Mutational analysis of a minibinder against an NADPH-dependent FMN reductase

The target is an NADPH-dependent FMN reductase from Propionibacterium.

Target sequence: MKIGVVRGSIREGRAGESISRWVLDQARVHGGADFELIDLRFFDLPLFADARLPIATGKRYDNPVVQAWSNAIDNCDGFIIVTPEYNRSVPGAMKNAVDHLADEWVGKPVALIGYGADGAVRAIEHWRQIFSTFEARVISAQLSIDLFSGMDEHGFAPDRCREGELNCLLDALIDTAEVIPVRHRKWRIGHTHGRCSPAARQLGATSAAAEPTRKLTGCRS

Starting binder sequence: SHGLVGNGLTDEEVKAKVRKMTDDEISAVIKELYRQLAAGKSTPAQAKEKRNVINILMEEYMDRRL

In silico complex, binder last:
């Protein structure tokens, strides 16, 4: 199982760098998946202006830059999006990157880690709404990092409360990814208009996954 | 590109070579490897090696900014 840690900004800044490094290191220590950095800066995506909707492309794009972005996202089974908040919303470059694709996001688990003056809580809620169009499984566990209390002269300086929050997020993300089928036989996923979906067909008997009992760390109080 | 792919290097040997590269060289190699992957001519093993090298390059680029 491969989880992309997406650095969701093209803007230079120690906050995005240090938070992404911390997430990547802690996730690899936690284990349970292969975690890789996906840095938006290296894709040079044009503004989305394609005449064809991404859902209609079958993950094939004429622009090799977009195809490279598609391949990077399609290679992951789930995501951790490390996102700033710009102007009470999502960063434009990351929104544009999401807009270029469709099937590459569909049905995949997503965790959100926001950073900013108010911990990017509005950007996080906007990302939940944006990813809902793909039926992505955006998990409820999240981190909101207030830059005024979480940074020192060397960058992001997490305390044990932050480490505990991230571990809980990682548990929830991995558990969600292990439950969600990654096969193309989707009884809830894909276009329902104009396409035949095998969504009613199941592998063996349907079993309801028990809701995981999740303990909050002492740092949540 | 800089001998990072196709030469049987270990991850530590790749990292050592990457540490000697400029930021512009790192960026150019990442973009070239992504272009090669997008062309669809890589075997599964070649694609896995290229993605691993990309990861090492991206992390070095990020770490220089810490």
């Amino acid at each position: 199982m491969k989880i992309g840690v997406v650095r969701g900004s093209i803007r230079e800044g120690r906050a995005g760098e240090s938070i992404s490094r911390w997430v990547l290191d802690q996730a690899r220590v936690h284990g349970g998946a292969d975690f890789e950095l996906i840095d938006l800066r290296f894709f040079d995506l044009p503004l989305f202006a394609d005449a064809r909707l991404p859902i209609a492309t079958g993950k094939r794009y004429d622009n090799p830059v977009v195809q490279a972005w598609s391949n990077a996202i399609d290679n992951c089974d789930g995501f951790i999006i490390v996102t700033p908040e710009y102007n009470r919303s999502v960063p434009g470059a990351m929104k544009n990157a999401v807009d270029h694709l469709a099937d590459e996001w569909v049905g995949k688990p997503v965790a959100l880690i926001g950073y900013g003056a108010d911990g990017a809580v509005r950007a996080i809620e906007h990302w939940r709404q944006i990813f809902s169009t793909f039926e992505a499984r955006v998990i409820s566990a999240q981190l909101s990092i207030d830059l005024f209390s979480g940074m020192d002269e060397h960058g992001f300086a997490p305390d044990r409360c932050r480490e505990g929050e991230l571990n809980c997020l990682l548990d929830a993300l991995i558990d969600t990814a292990e439950v969600i089928p990654v096969r193309h036989r989707k009884w809830r996923i894909g276009h329902t208009h104009g396409r035949c979906s095998p969504a009613a067909r199941q592998l063996g008997a349907t079993s309801a996954a028990a809701e995981p009992t999740r303990k909050l760390t002492g740092c949540r109080s | 590109s800089h001998g990072l792919v196709g030469n049987g290097l270990t991850d530590e040997e790749v990292k050592a070579k990457v540490r000697k590269m400029t930021d512009d060289e790192i960026s150019a190699v990442i973009k070239e490897l992504y272009r090669q992957l997008a062309a669809g001519k890589s075997t599964p093993a070649q694609a896995k090696e290229k993605r691993n090298v990309i990861n090492i390059l991206m992390e070095e680029y990020m770490d220089r900014r810490l």

All structures are computer models, and the changes in binding drawn from them are predictions that no experiment has checked.

The first variant combines the binder mutations S27A, K31Q and R65Y, and predicted affinity decreases. A27 still rests against target F42, but Q31 only grazes that ring and loses the salt bridge to target D44. Y65 keeps contact with target E17 while giving up the bridge to E12. Removing two charge pairs plausibly explains the decline, and the starting design remains the running best.

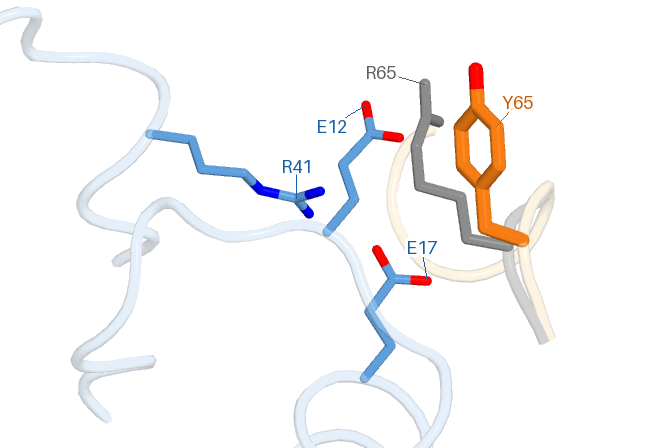
R65Y beside target E12, E17 and R41, with the old side chain gray, the new one orange and target residues blue. In every panel, a dashed line is a polar contact in that particular model; the discussion ignores those that don't recur across predictions.

With R51P, N55H and Y61L, all in helix 3, the modelled interface deteriorates. P51 loses contact with target N75, and proline may also strain the helix. H55 hydrogen-bonds to target R28 instead of E36. The smaller L61 retains target F42 but no longer reaches R41.

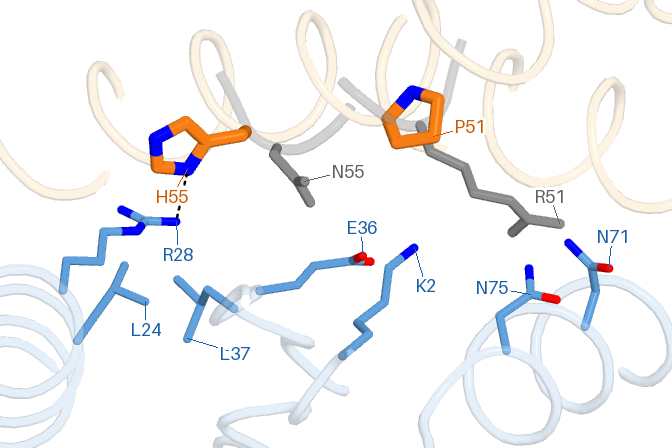
N55H and R51P with target residues including R28, E36 and N75.

The Y34F and M58Y variant underperforms in silico. In helix 2, F34 stays on target F43 and shifts from A68 to A72. Y58 gains a hydrogen bond to the backbone of target D39 but loses contact with I38. Binder L37 also loses its backbone hydrogen bond to target N71, so the bulkier ring at 58 may be displacing the helices.

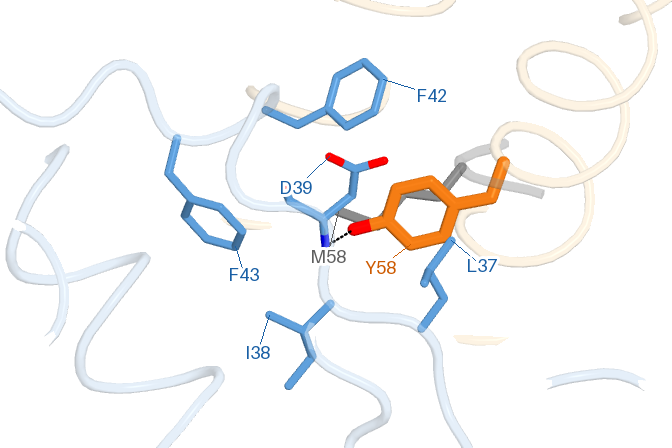
M58Y with target L37, I38, D39, F42 and F43.

Pairing L37M with D63E is predicted to be damaging. E63 preserves the salt bridge to target R21, whereas binder M37 hardly contacts target N71, to which the leucine's backbone was bonded. Binder R51, N55 and M62 each lose some packing, suggesting that even conservative changes can disturb the fit.

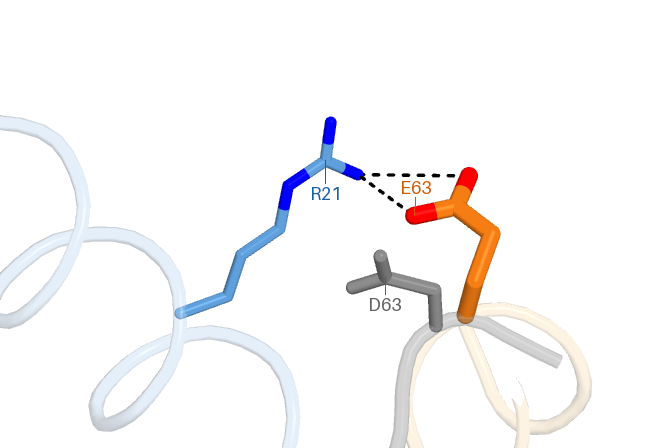
D63E beside target R21.

Predicted affinity also decreases with I30A, L37E and E59S. A30 still touches target F42, but binder E37 loses the backbone bond to target N71. Binder E59 had bridged target R21 and R28 while lying against L24 and L37. A short, neutral serine scarcely reaches this patch, which is a likely cost.

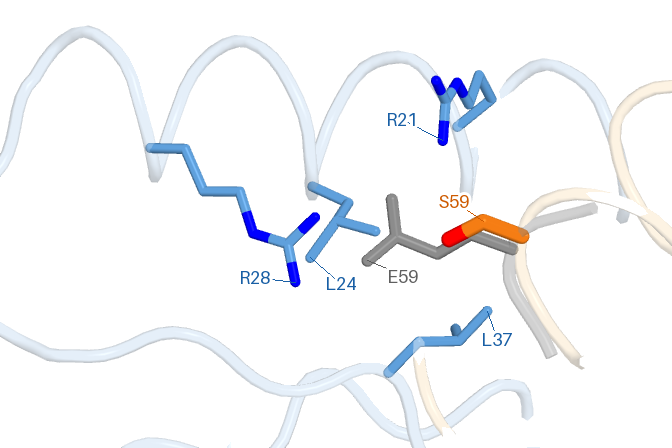
E59S with target R21, L24, R28 and L37.

Y34F together with L66R underperforms the running best. F34 keeps the tyrosine's contacts with target F43 and A68, though the bond to target N71 again disappears. At the binder's C-terminus, R66 loses target S18 and brings a positive charge close to R21, where repulsion is plausible.

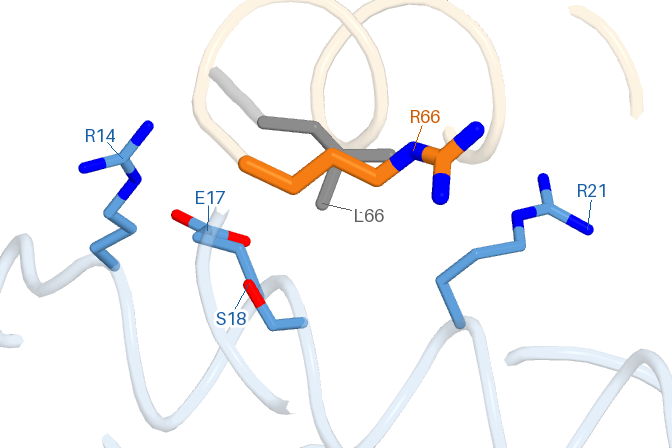
L66R with target R14, E17, S18 and R21.

The modelled interface deteriorates with M62E and L66T. Binder M62 had spanned target E17, S20, R21 and L37. Glutamate gains a salt bridge to target R7, but keeps only E17 of those partners, a residue of like charge. T66 abandons the leucine's contacts and just brushes target R14. The new bridge apparently cannot replace this nonpolar packing.

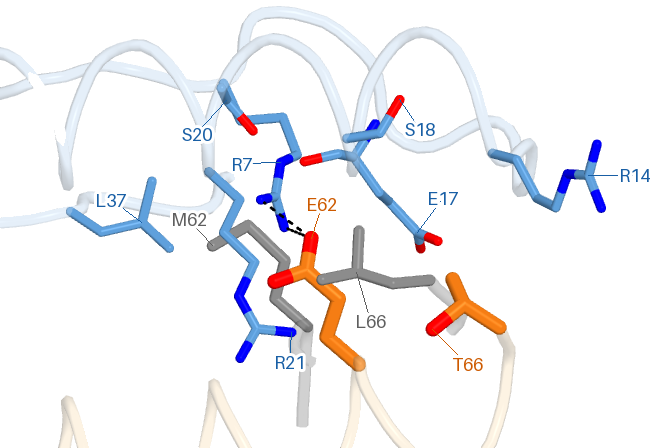
M62E and L66T with target residues including R7, E17, S20 and R21.

The combination of Y34F and R35L outperforms the running best in silico. Binder R35 had no stable partner, whereas L35 lies against target P64 and V65, adding a hydrophobic contact from helix 2. F34 retains target F43 and A68, and the bond to N71 is lost. The new leucine contact is the likelier source of the gain, although neither mutation is tested alone. Both are carried forward in the new running best.

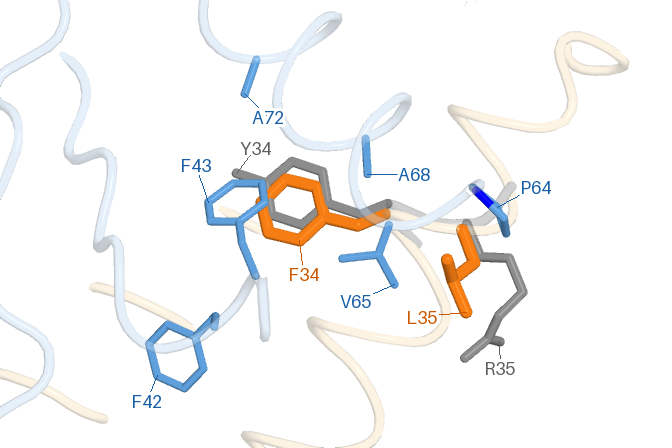
Y34F and R35L with target residues including F43, P64, V65 and A68.

For I30T with E59D, predicted affinity decreases. T30 remains on target F42, though with a more polar surface. D59 keeps both salt bridges, to target R21 and R28, but the shorter chain loses target L37. Binder N55 also loses its hydrogen bond to target E36. Preserving the charge at 59 is not enough in this combination.

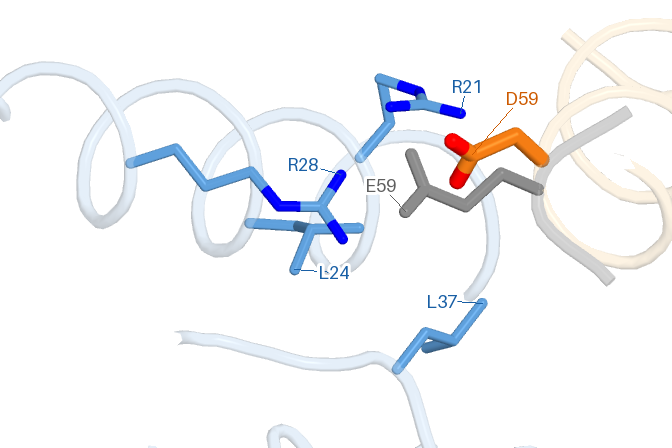
E59D with target R21, L24, R28 and L37.

M62R with R65K is predicted to be severely damaging. The variant has no reliable modelled placement, so its contacts cannot be read. Arginine would put a positive charge into the methionine's site beside target R21, and lysine might reproduce the bridge to target E12 poorly.

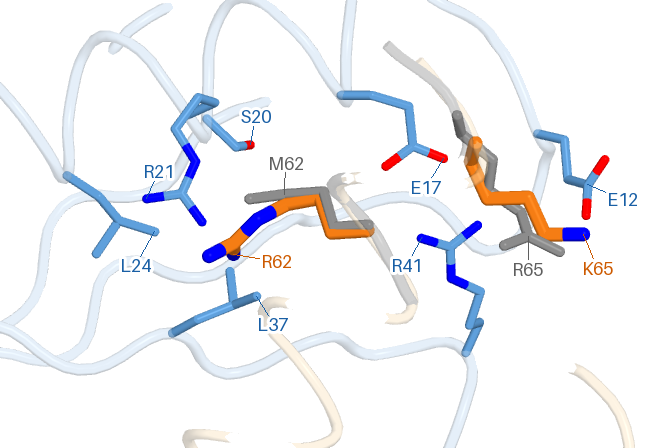
M62R and R65K overlaid on the running best's pose, near target E12, E17, R21 and R41.

Introducing R51M and E59K makes predicted affinity decrease sharply. M51 removes a positive charge near target K2 but makes only marginal contact with E36. K59 replaces the salt bridges to target R21 and R28 with a like charge beside R21. This charge reversal is the more probable cause.

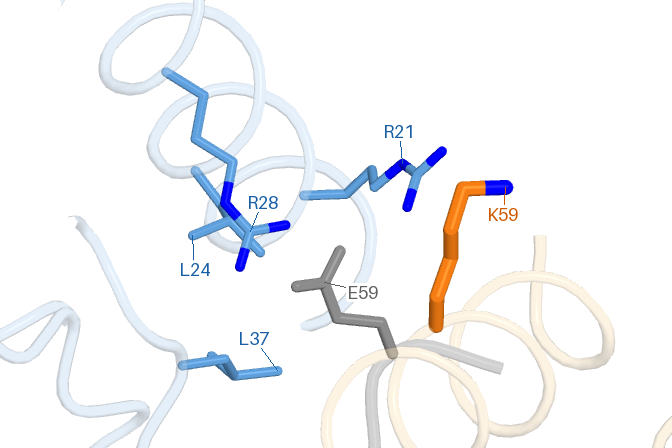
E59K with target R21, L24, R28 and L37.

The L35M, A38I and M58F variant underperforms by a wide margin and cannot be positioned on the target with confidence. Binder A38 had sat against target Q67 and A68, and M58 against target L37, D39 and F42. A branched chain and a rigid ring may crowd these sites, but the cause is unresolved.

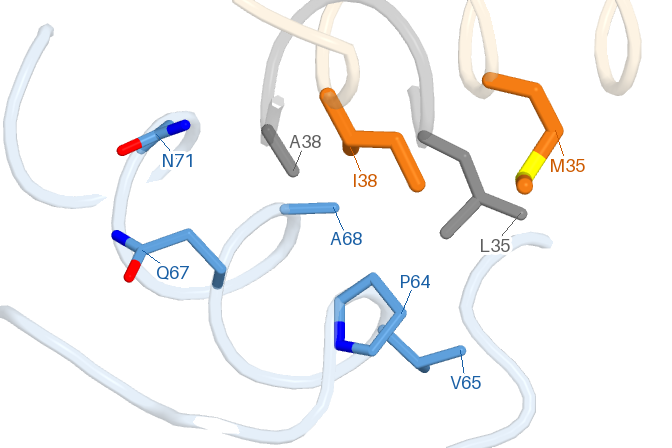
A38I and L35M with target P64, V65, Q67, A68 and N71.

With L37W and N55Y, the modelled interface deteriorates greatly, and no trustworthy binding arrangement emerges. Binder L37 had only skimmed target N71, while N55 had hydrogen-bonded to target E36. Two large aromatic groups may not fit beside these polar residues.

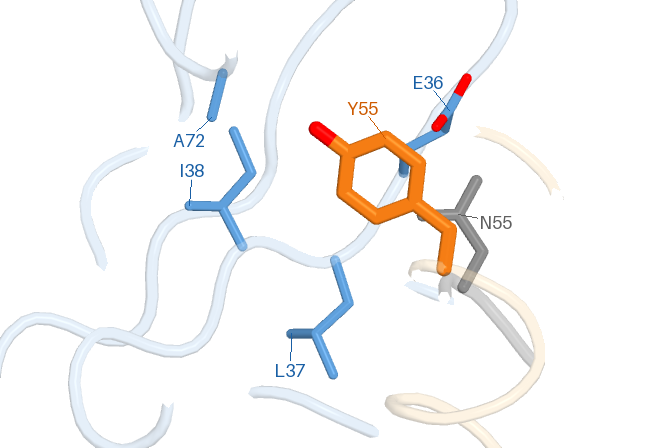
N55Y with target E36, L37, I38 and A72.

Combining F34Y, N55Q and M58Q is predicted to be advantageous. The restored Y34 contacts target F43 and A72. Q55 trades the hydrogen bond to target E36 for one to the backbone of target L37, while still lying against E36. Q58 bonds to the backbone of target L37 and D39 and keeps the methionine's contacts with L37 and F42. Flexible amides seem well suited to the exposed backbone of this strand, although the three contributions cannot be separated. This variant becomes the running best, with L35 retained.

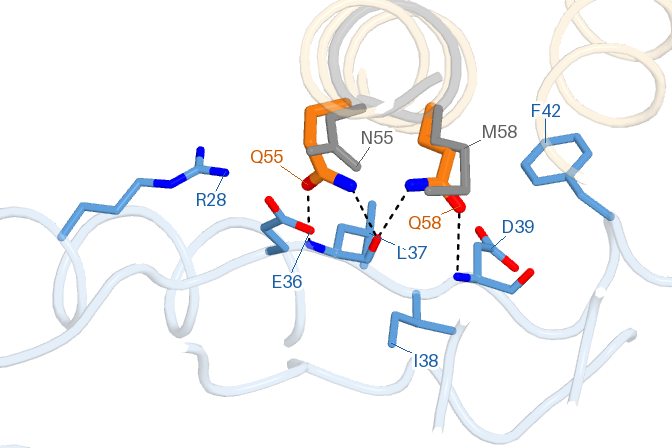
M58Q and N55Q with target residues including E36, L37, D39 and F42.

I30R with Y61Q lowers predicted affinity markedly. Both new side chains touch target F42, but Q61 loses R41, binder S27 and K31 come away from F42, and K31 loses packing against target D44. Replacing two largely hydrophobic groups with polar ones probably loosens the cluster around the F42 ring.

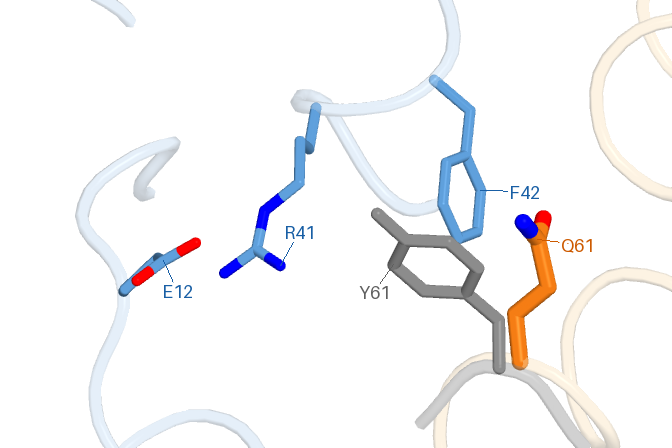
Y61Q with target E12, R41 and F42.

The variant carrying Y34F, A38T and D63K underperforms in silico. F34 keeps target F43 but loses A72, while T38 adds N71 to the alanine's contacts. K63 forfeits the salt bridge to target R21, and binder E59 packs less against that arginine. Weaker engagement of R21 is a reasonable explanation.

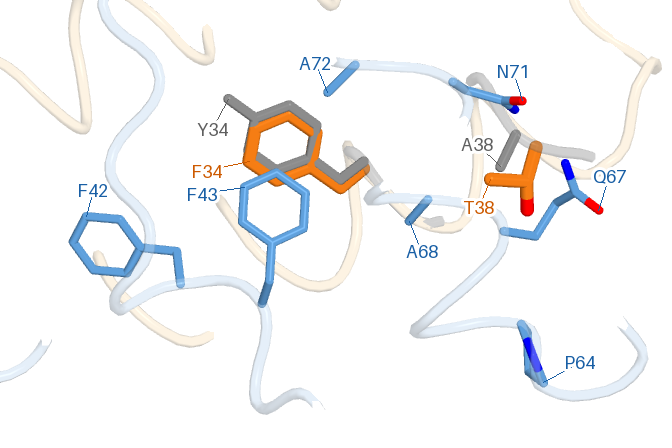
A38T and Y34F with target residues including F43, Q67, A68, N71 and A72.

I30Y, R51M and Y61N together are predicted to be strongly damaging. Y30 reaches target F43 as well as F42, but binder K31 loses F42. M51 makes only glancing contact with target E36 and N75, and N61 loses target R41. All three replacements of binder Y61 lose R41 and occur in variants that underperform, which suggests that the ring matters.

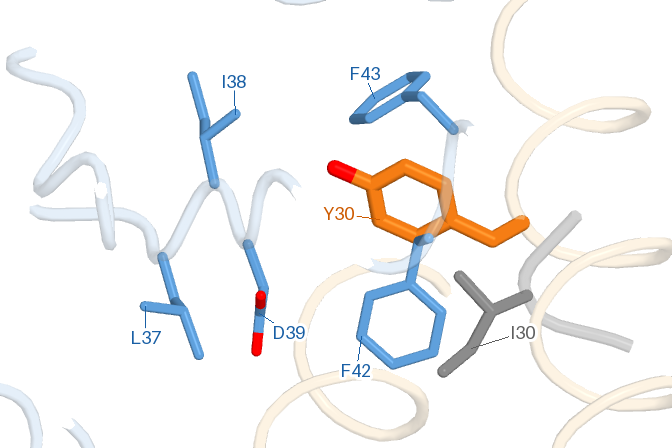
I30Y with target L37, I38, D39, F42 and F43.

K15R and K20A are predicted to be tolerated, leaving affinity about unchanged. Both lie in helix 1, and neither position contacts the target consistently before or after mutation. They are not carried forward.

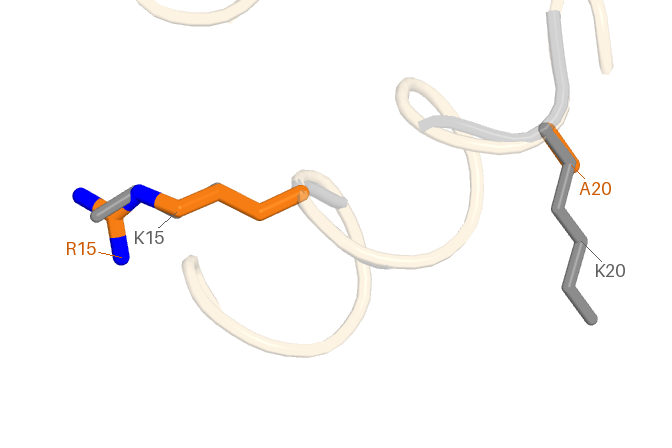
K15R and K20A, with no target residue near enough to be drawn.

The best design overall carries R35L, N55Q and M58Q, with position 34 returned to tyrosine. Its interface is modelled with confidence, and it far outperforms the starting design in silico.

Final binder sequence: SHGLVGNGLTDEEVKAKVRKMTDDEISAVIKELYLQLAAGKSTPAQAKEKRNVIQILQEEYMDRRL

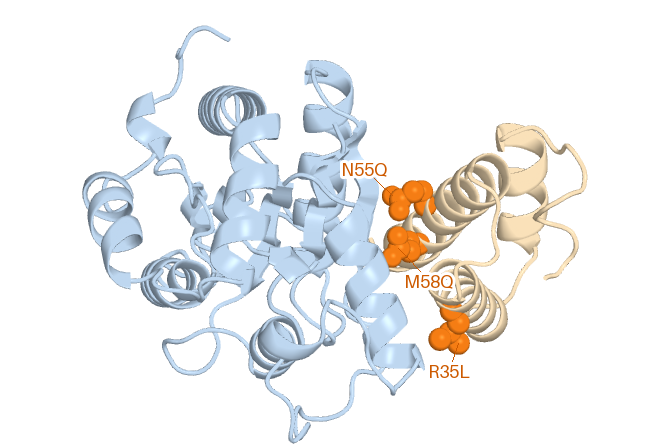
The final complex, with the target pale blue, the binder pale orange and side chains that differ from the start as orange spheres.

The predictions favor a binder that engages this target through helices 2 and 3, although grouped mutations leave each position's share uncertain. Target F42 is best surrounded by binder S27, I30, K31 and Y61, with a hydrophobic chain at 30 and an aromatic ring at 61. An aromatic residue at 34 covers target F43, leucine at 35 reaches P64, and a small alanine at 38 fits against Q67 and A68. Glutamines at 55 and 58 suit the backbone of target L37 and D39.

The models also favor complementary charges: binder E59 with target R21 and R28, binder D63 with R21, and binder K31 and R65 with target D44 and E12, respectively. Nonpolar side chains at binder 62 and 66 suit the surface around target E17 and R21. The changes to avoid, by these predictions, are positive charges near target R21, a charged residue at 62, a shorter side chain at 59 or 61, and bulky aromatics at binder positions 37, 55 and 58.